Substitutions in a minibinder designed against a Hymenobacter HEPN domain-containing protein

The target was a HEPN domain-containing protein from Hymenobacter, modelled with this sequence: MPRNKAGYCMLPKTPEQKRVAMSMLTADRDMEAAETLLQASPHLYENIGFHCQQATEKYLKAVLVASSLPTPFIHDLTKLLLPLVQANLIQFSHQDLVEAAILNEFGVELRYETDDDPSYTSADLLTMATRFQTKLRPLAQAFLI

The starting design was a 63-residue minibinder: MKKISELDFPANKGEPDRQVAEILKLVPILLVMNGFSPDTKPEFVYEFDDENNRLRVTLYVEP

The predicted pose of the binder on its target:
């Protein structure tokens, strides 16, 4: 759909558009939190992972709402991915699935016990979330325009 | 049996059972991506590679 005249983007947003905008805004803030923590305090592995998981969850929920798909109130990234795969709206690679399972480990509860030898770094977690952001955010953004 | 997916993870030596539980959540997605019902009962095989600290996971379906 072509871009409206300059004034059209100022039209009142629907309840669904307001929900998508909120989810994108808070996902963007989680990405910023993860980026800031990585730059200043990379040792805060669990906190960085939490924000990465939260950002991915919120981008997935934004796309689900924008696509008129059921958007359950859950933190499990795999349950959010399944309806998108079933609807064939987005192509997810095996790498995307592996990274979703990794990010899922940071979801519902904070871990107070550290993994003394994690197989991936705080920077790796942010890279995973960024891949999901790159794939998902434009679809949610298109719904708002 | 037909091999339909093979995934490779960095191994979580600290919490391997938790890692496996998270990986099992991918099964319905992998089934759908390969044209099967998400309720299909697959065989799911784990192979730990100590040398490279990797966990290889293979999904099989009987057609």
């Amino acid at each position: 759909m072509p871009r409206n005249k300059a004034g059209y983007c100022m039209l009142p947003k629907t309840p669904e558009q307001k929900r998508v905008a909120m989810s994108m805004l808070t996902a963007d803030r989680d990405m910023e939190a993860a980026e800031t923590l990585l730059q200043a305090s990379p040792h805060l592995y669990e906190n960085i992972g939490f924000h990465c998981q939260q950002a991915t969850e919120k981008y997935l929920k934004a796309v689900l709402v924008a696509s008129s798909l059921p958007t359950p109130f859950i933190h499990d990234l795999t349950k959010l991915l399944l309806p998108l795969v079933q609807a064939n709206l987005i192509q997810f690679s095996h790498q995307d699935l592996v990274e979703a399972a990794i990010l899922n480990e940071f979801g519902v509860e904070l871990r107070y016990e550290t993994d003394d030898d994690p197989s991936y770094t705080s920077a790796d977690l942010l890279t995973m979330a960024t891949r999901f952001q790159t794939k998902l955010r434009p679809l949610a953004q298109a719904f708002l325009i | 049996m037909k091999k339909i997916s093979e995934l490779d993870f960095p191994a979580n030596k600290g919490e391997p059972d938790r890692q496996v539980a998270e990986i099992l959540k991918l099964v319905p997605i992998l089934l759908v991506m390969n044209g099967f019902s998400p309720d299909t009962k697959p065989e799911f095989v784990y192979e730990f590679d100590d040398e490279n600290n990797r966990l290889r996971v293979t999904l099989y379906v009987e057609p």

All structures and effects described here were computed, and none was confirmed by experiment.

The first mutant changed the binder's K to R at position 25, and the predicted effect was negative. Both side chains, projecting from the first helix, formed a salt bridge with target D76 and rested against target T78. Arginine also came close to the positively charged target K79, so repulsion may have contributed to the loss.

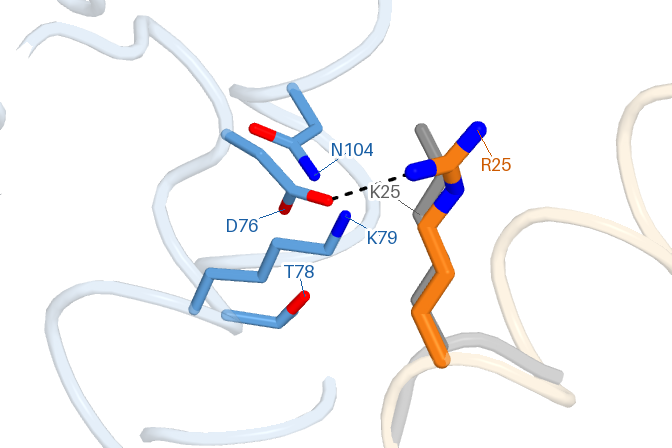
K to R at position 25, with the old side chain in gray, the new one in orange and target D76, T78 and K79 in blue. These views use one predicted model apiece and draw its polar contacts as dashes; the description keeps to bonds found in a majority of the models.

Combining E to L at position 22 with L to Y at position 30 was disfavored by the calculation. In the first helix, L22 lay against target E105 but could not keep the glutamate's hydrogen bond to target N104. Y30 still touched target L97 and added a hydrogen bond to target H94, while binder M33 lost its contact with L97. Neither substitution could be blamed individually.

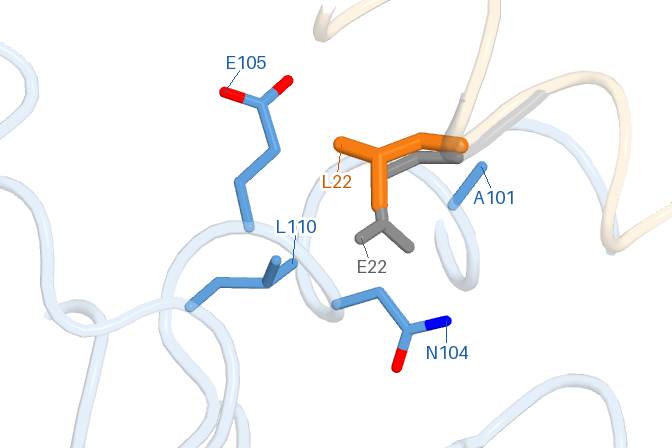
E to L at position 22, with target A101, N104, E105 and L110.

On its own, L to S at position 30 gave a large predicted loss. Serine formed a hydrogen bond with target H94 but gave up the leucine's contact with target L97. A small polar group was probably a poor replacement for nonpolar packing on this part of the target helix.

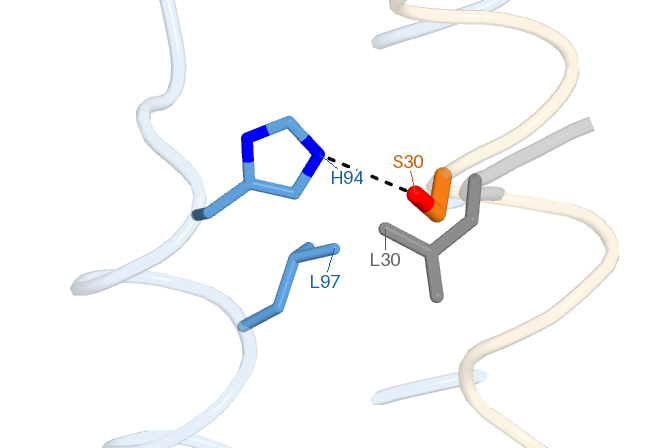
L to S at position 30, beside target H94 and L97.

A mutant carrying N to G at position 12 and K to S at position 25 was expected to be a weaker binder than the starting design. The loop residue N12 had hydrogen-bonded to target E105, whereas glycine made no lasting contact. S25 stayed against target T78 and hydrogen-bonded to it, but the salt bridge to target D76 disappeared. Either missing interaction could have mattered.

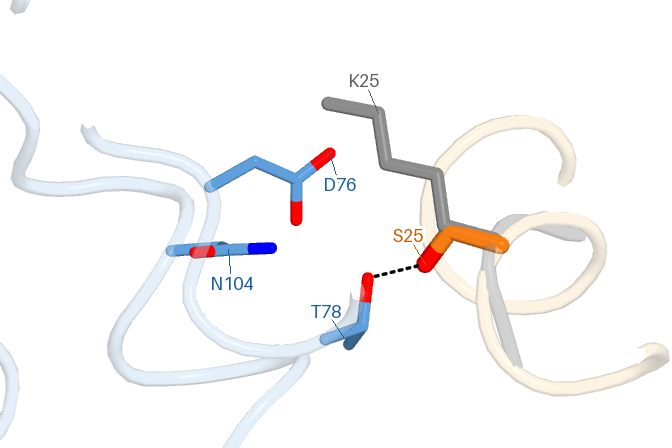
K to S at position 25, with target D76, T78 and N104.

The calculation disfavored L to G at position 7 together with L to I at position 26. In the binder's first strand, L7 had covered target H94 and V98, which glycine had no side chain to reach. In the helix, I26 retained target L97 but no longer met target A101. Reduced packing was a plausible cause, although the share of each site remained unknown.

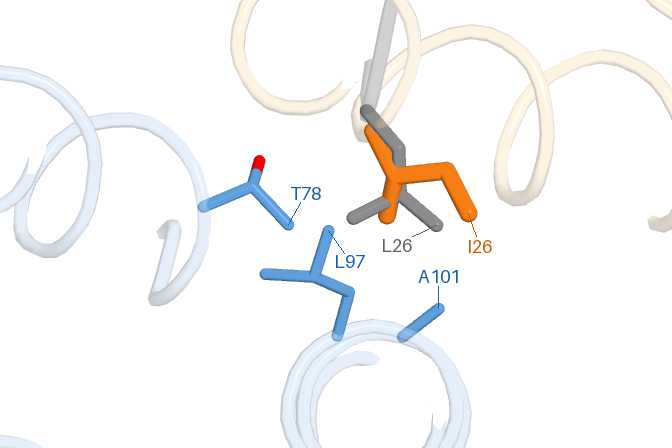
L to I at position 26, with target T78, L97 and A101.

Changing P to K at position 10 produced a predicted gain, and this mutant became the current lead. The proline, in the first strand, had sat against target I102, S119 and Y120. Lysine left I102 but kept the other contacts, adding a hydrogen bond to the backbone of S119 and a backbone hydrogen bond with Y120. Proline lacks an amide hydrogen and restricts the chain, so the benefit may have come from the backbone as well as the new side chain.

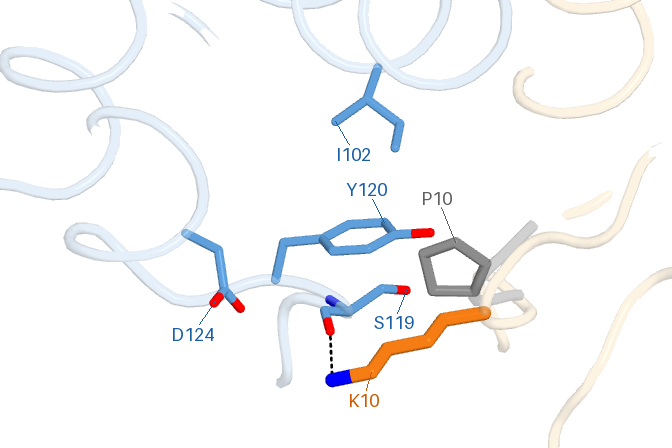
P to K at position 10, with target I102, S119, Y120 and D124.

With K10 carried forward, E to K at position 15 and K to R at position 25 had a negative predicted effect. The loop residue E15 had only grazed target R111 and E113, and K15 instead hydrogen-bonded to the backbone of target T114. K25 in the current lead simply leaned on target T78; arginine added a backbone hydrogen bond there and a salt bridge to target D76. These added contacts did not explain the loss, though R25 had also been disfavored alone.

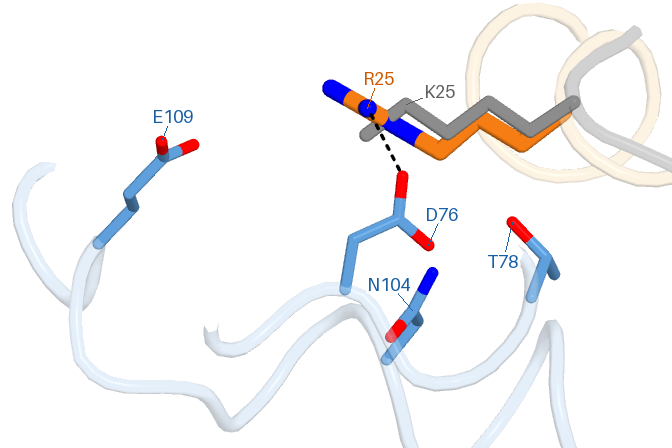
K to R at position 25, with target D76, T78, N104 and E109.

The substitution V to Q at position 32 was strongly disfavored by the calculation. Valine, late in the first helix, had nestled against target V85 and Q86. The mutant could not be placed reliably on the target, so its contacts were unknown. A longer, polar side chain may have been ill suited to a site that accommodated a compact, nonpolar one.

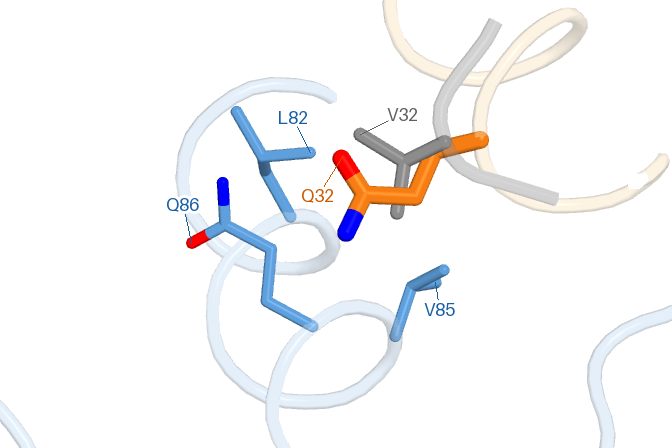
V to Q at position 32, with target L82, V85 and Q86.

For D to E at position 8 combined with F to M at position 9, the predicted effect was positive, and both first-strand substitutions joined K10 in the current lead. D8 had brushed target V98, while E8 had no persistent partner. M9 contacted V98 as phenylalanine had, and binder L26 gained a contact with target T78. Flexible methionine might have let the binder settle more closely, but the two substitutions were not tested separately.

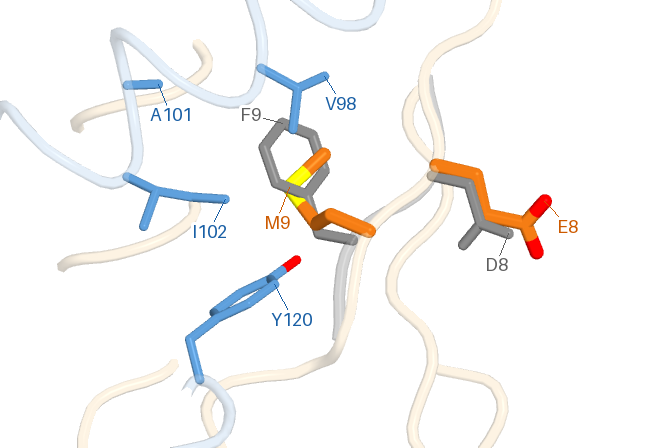
D to E at position 8 and F to M at position 9, with target V98, A101, I102 and Y120.

Next, A to S at position 11 left the prediction essentially unchanged and was not retained. Either residue in this loop made a backbone hydrogen bond to target S119, which suggested that the added hydroxyl had little to contribute. Binder L26 lost its contact with target T78 at no evident cost.

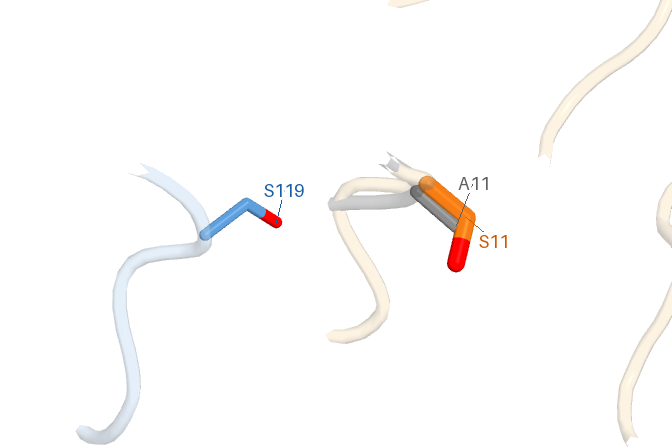
A to S at position 11, beside target S119.

The calculation was largely indifferent to E to Q at position 22, and the current lead stood. Glutamine preserved the hydrogen bond to target N104 and the packing against target N104 and E105, implying that a negative charge was unnecessary here. Elsewhere, binder K25 regained its salt bridge to target D76, and binder L26 slipped off target T78.

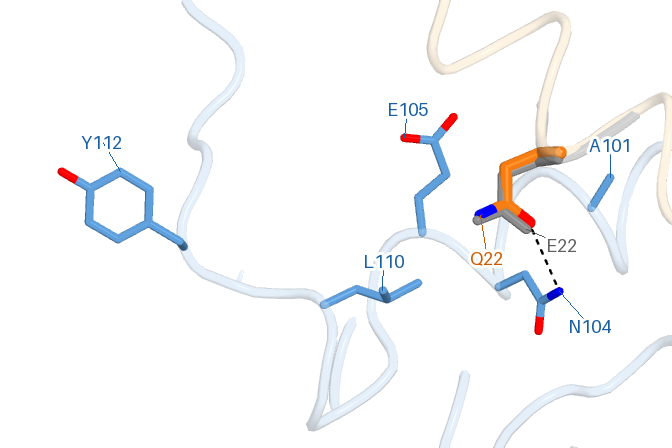
E to Q at position 22, with target A101, N104, E105, L110 and Y112.

Pairing Q to N at position 19 with I to L at position 23 led to a predicted loss. These helix residues had been at the fringe of the interface, near target E105 and A101 respectively. N19 now hydrogen-bonded to E105, and L23 reached target V98. Meanwhile, binder M9 moved from V98 to target I102, and binder L30 parted from target L97, so the new contacts may have come at the expense of existing packing.

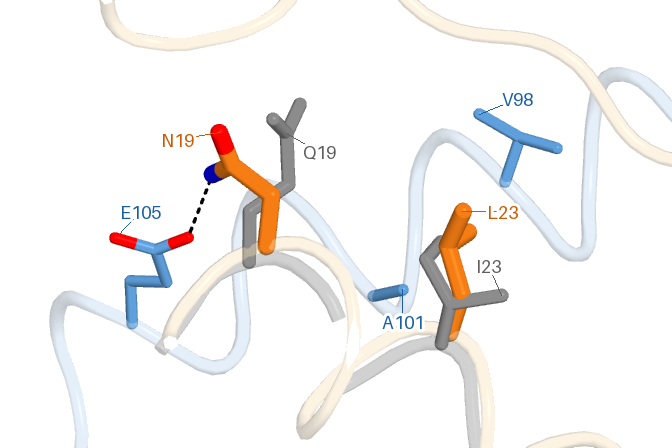
Q to N at position 19 and I to L at position 23, with target V98, A101 and E105.

When E to Q at position 22 accompanied I to L at position 23, the predicted effect was about neutral, and neither was kept. Q22 maintained the hydrogen bond to target N104. L23 again met target V98, while binder M9 shifted to target I102 and Y120 and binder L30 lost target L97. Because a similar rearrangement was tolerated here, the preceding loss more likely involved N19, alone or in combination with L23.

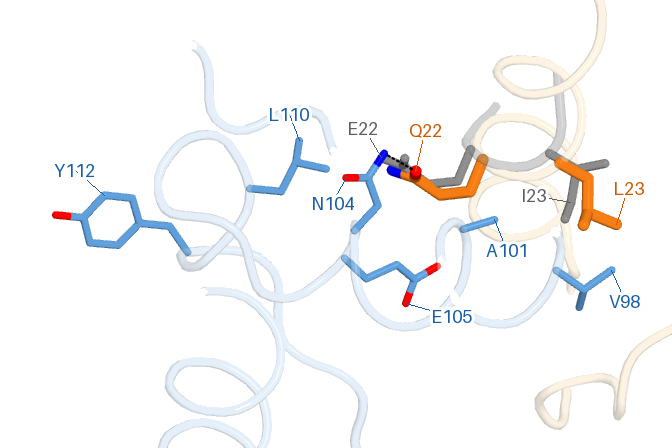
E to Q at position 22 and I to L at position 23, with target V98, A101, N104 and E105.

A mutant with A to S at position 11 and E to Q at position 22 was expected to bind about as well as the current lead, which it did not replace. The hydrogen bonds from these positions to target S119 and N104 persisted. Binder N12 gained a hydrogen bond to target D115, and binder K25 a salt bridge to target D76, without apparent benefit. Such polar pairings often add little because they displace interactions with water.

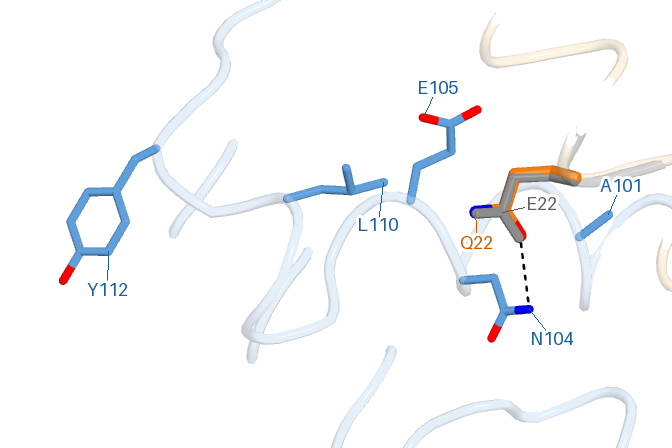
E to Q at position 22, shown among target A101, N104, E105, L110 and Y112.

Substituting N to K at position 52 made no appreciable difference to the prediction, and N52 was kept. Neither residue in this binder loop engaged the target consistently, which probably accounted for the result. Farther away, binder E15 formed a salt bridge with target R111, and binder L26 lost touch with target T78.

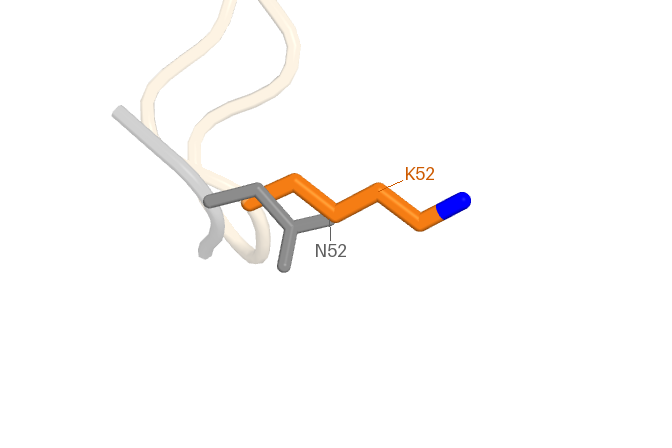
N to K at position 52, with no target residue near enough to be drawn.

Together, R to F at position 18 and L to F at position 26 caused a large predicted loss. Within the first helix, R18 had scarcely reached target E105, whereas F18 lay against it. F26 kept the leucine's contacts with target T78, L97 and A101 and added target A100, but binder P28 separated from target L82. The larger ring at position 26 may have displaced the helix, or a nonpolar ring may have suited acidic E105 poorly; this mutant could not distinguish between them.

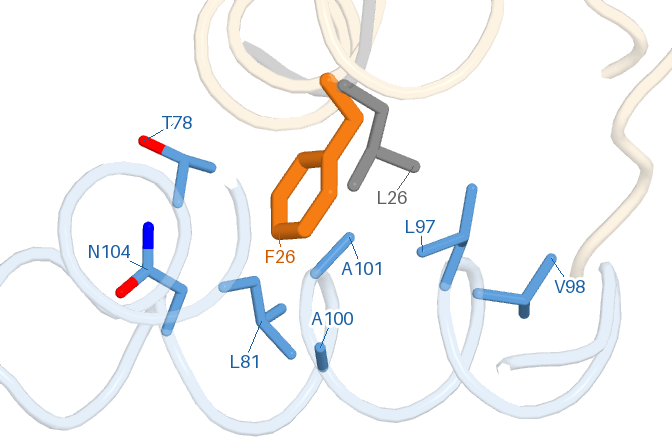
L to F at position 26, with target T78, L81, L97, A100 and A101.

The best design overall carried D to E at position 8, F to M at position 9 and P to K at position 10, and was expected to be a much stronger binder than the starting design. Its interface was predicted with confidence, and its sequence was: MKKISELEMKANKGEPDRQVAEILKLVPILLVMNGFSPDTKPEFVYEFDDENNRLRVTLYVEP

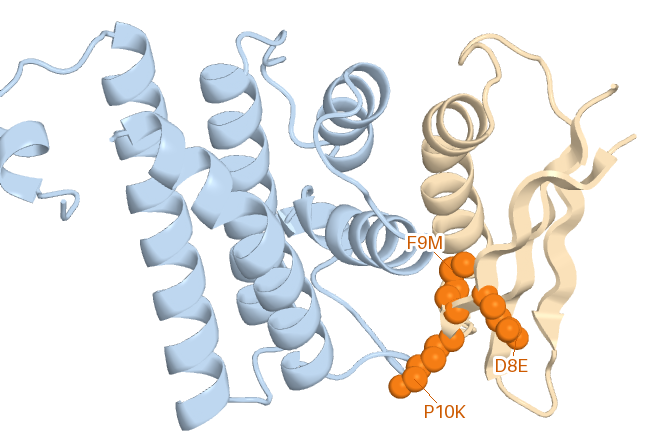
The final complex, with the target in pale blue, the binder in pale orange and the side chains that differ from the start as orange spheres.

Overall, the predictions favored a binder helix that laid nonpolar side chains across target T78, L81, L82, V85, Q86, L97 and A101. Binder L26, P28, I29, L30, V32 and M33 supplied this surface, although positions 28, 29 and 33 were never varied. Alongside it, binder L7 and M9 covered target V98, with L7 also reaching target H94. Lysine was preferred to proline at position 10, where it joined the backbone of residue 11 in hydrogen bonding to the target loop at S119 and Y120. Position 22 accepted either glutamate or glutamine as a partner for target N104, and lysine remained the preferred residue at position 25.

The calculations argued most clearly against the polar replacements serine at position 30 and glutamine at position 32, and also against arginine at position 25. Paired substitutions suggested, less directly, avoiding glycine at position 7, leucine at position 22 and a change of shape or bulk at position 26. Extra hydrogen bonds or salt bridges did not reliably bring a predicted gain; the favored designs left the helix sequence intact and adjusted the first strand beside it.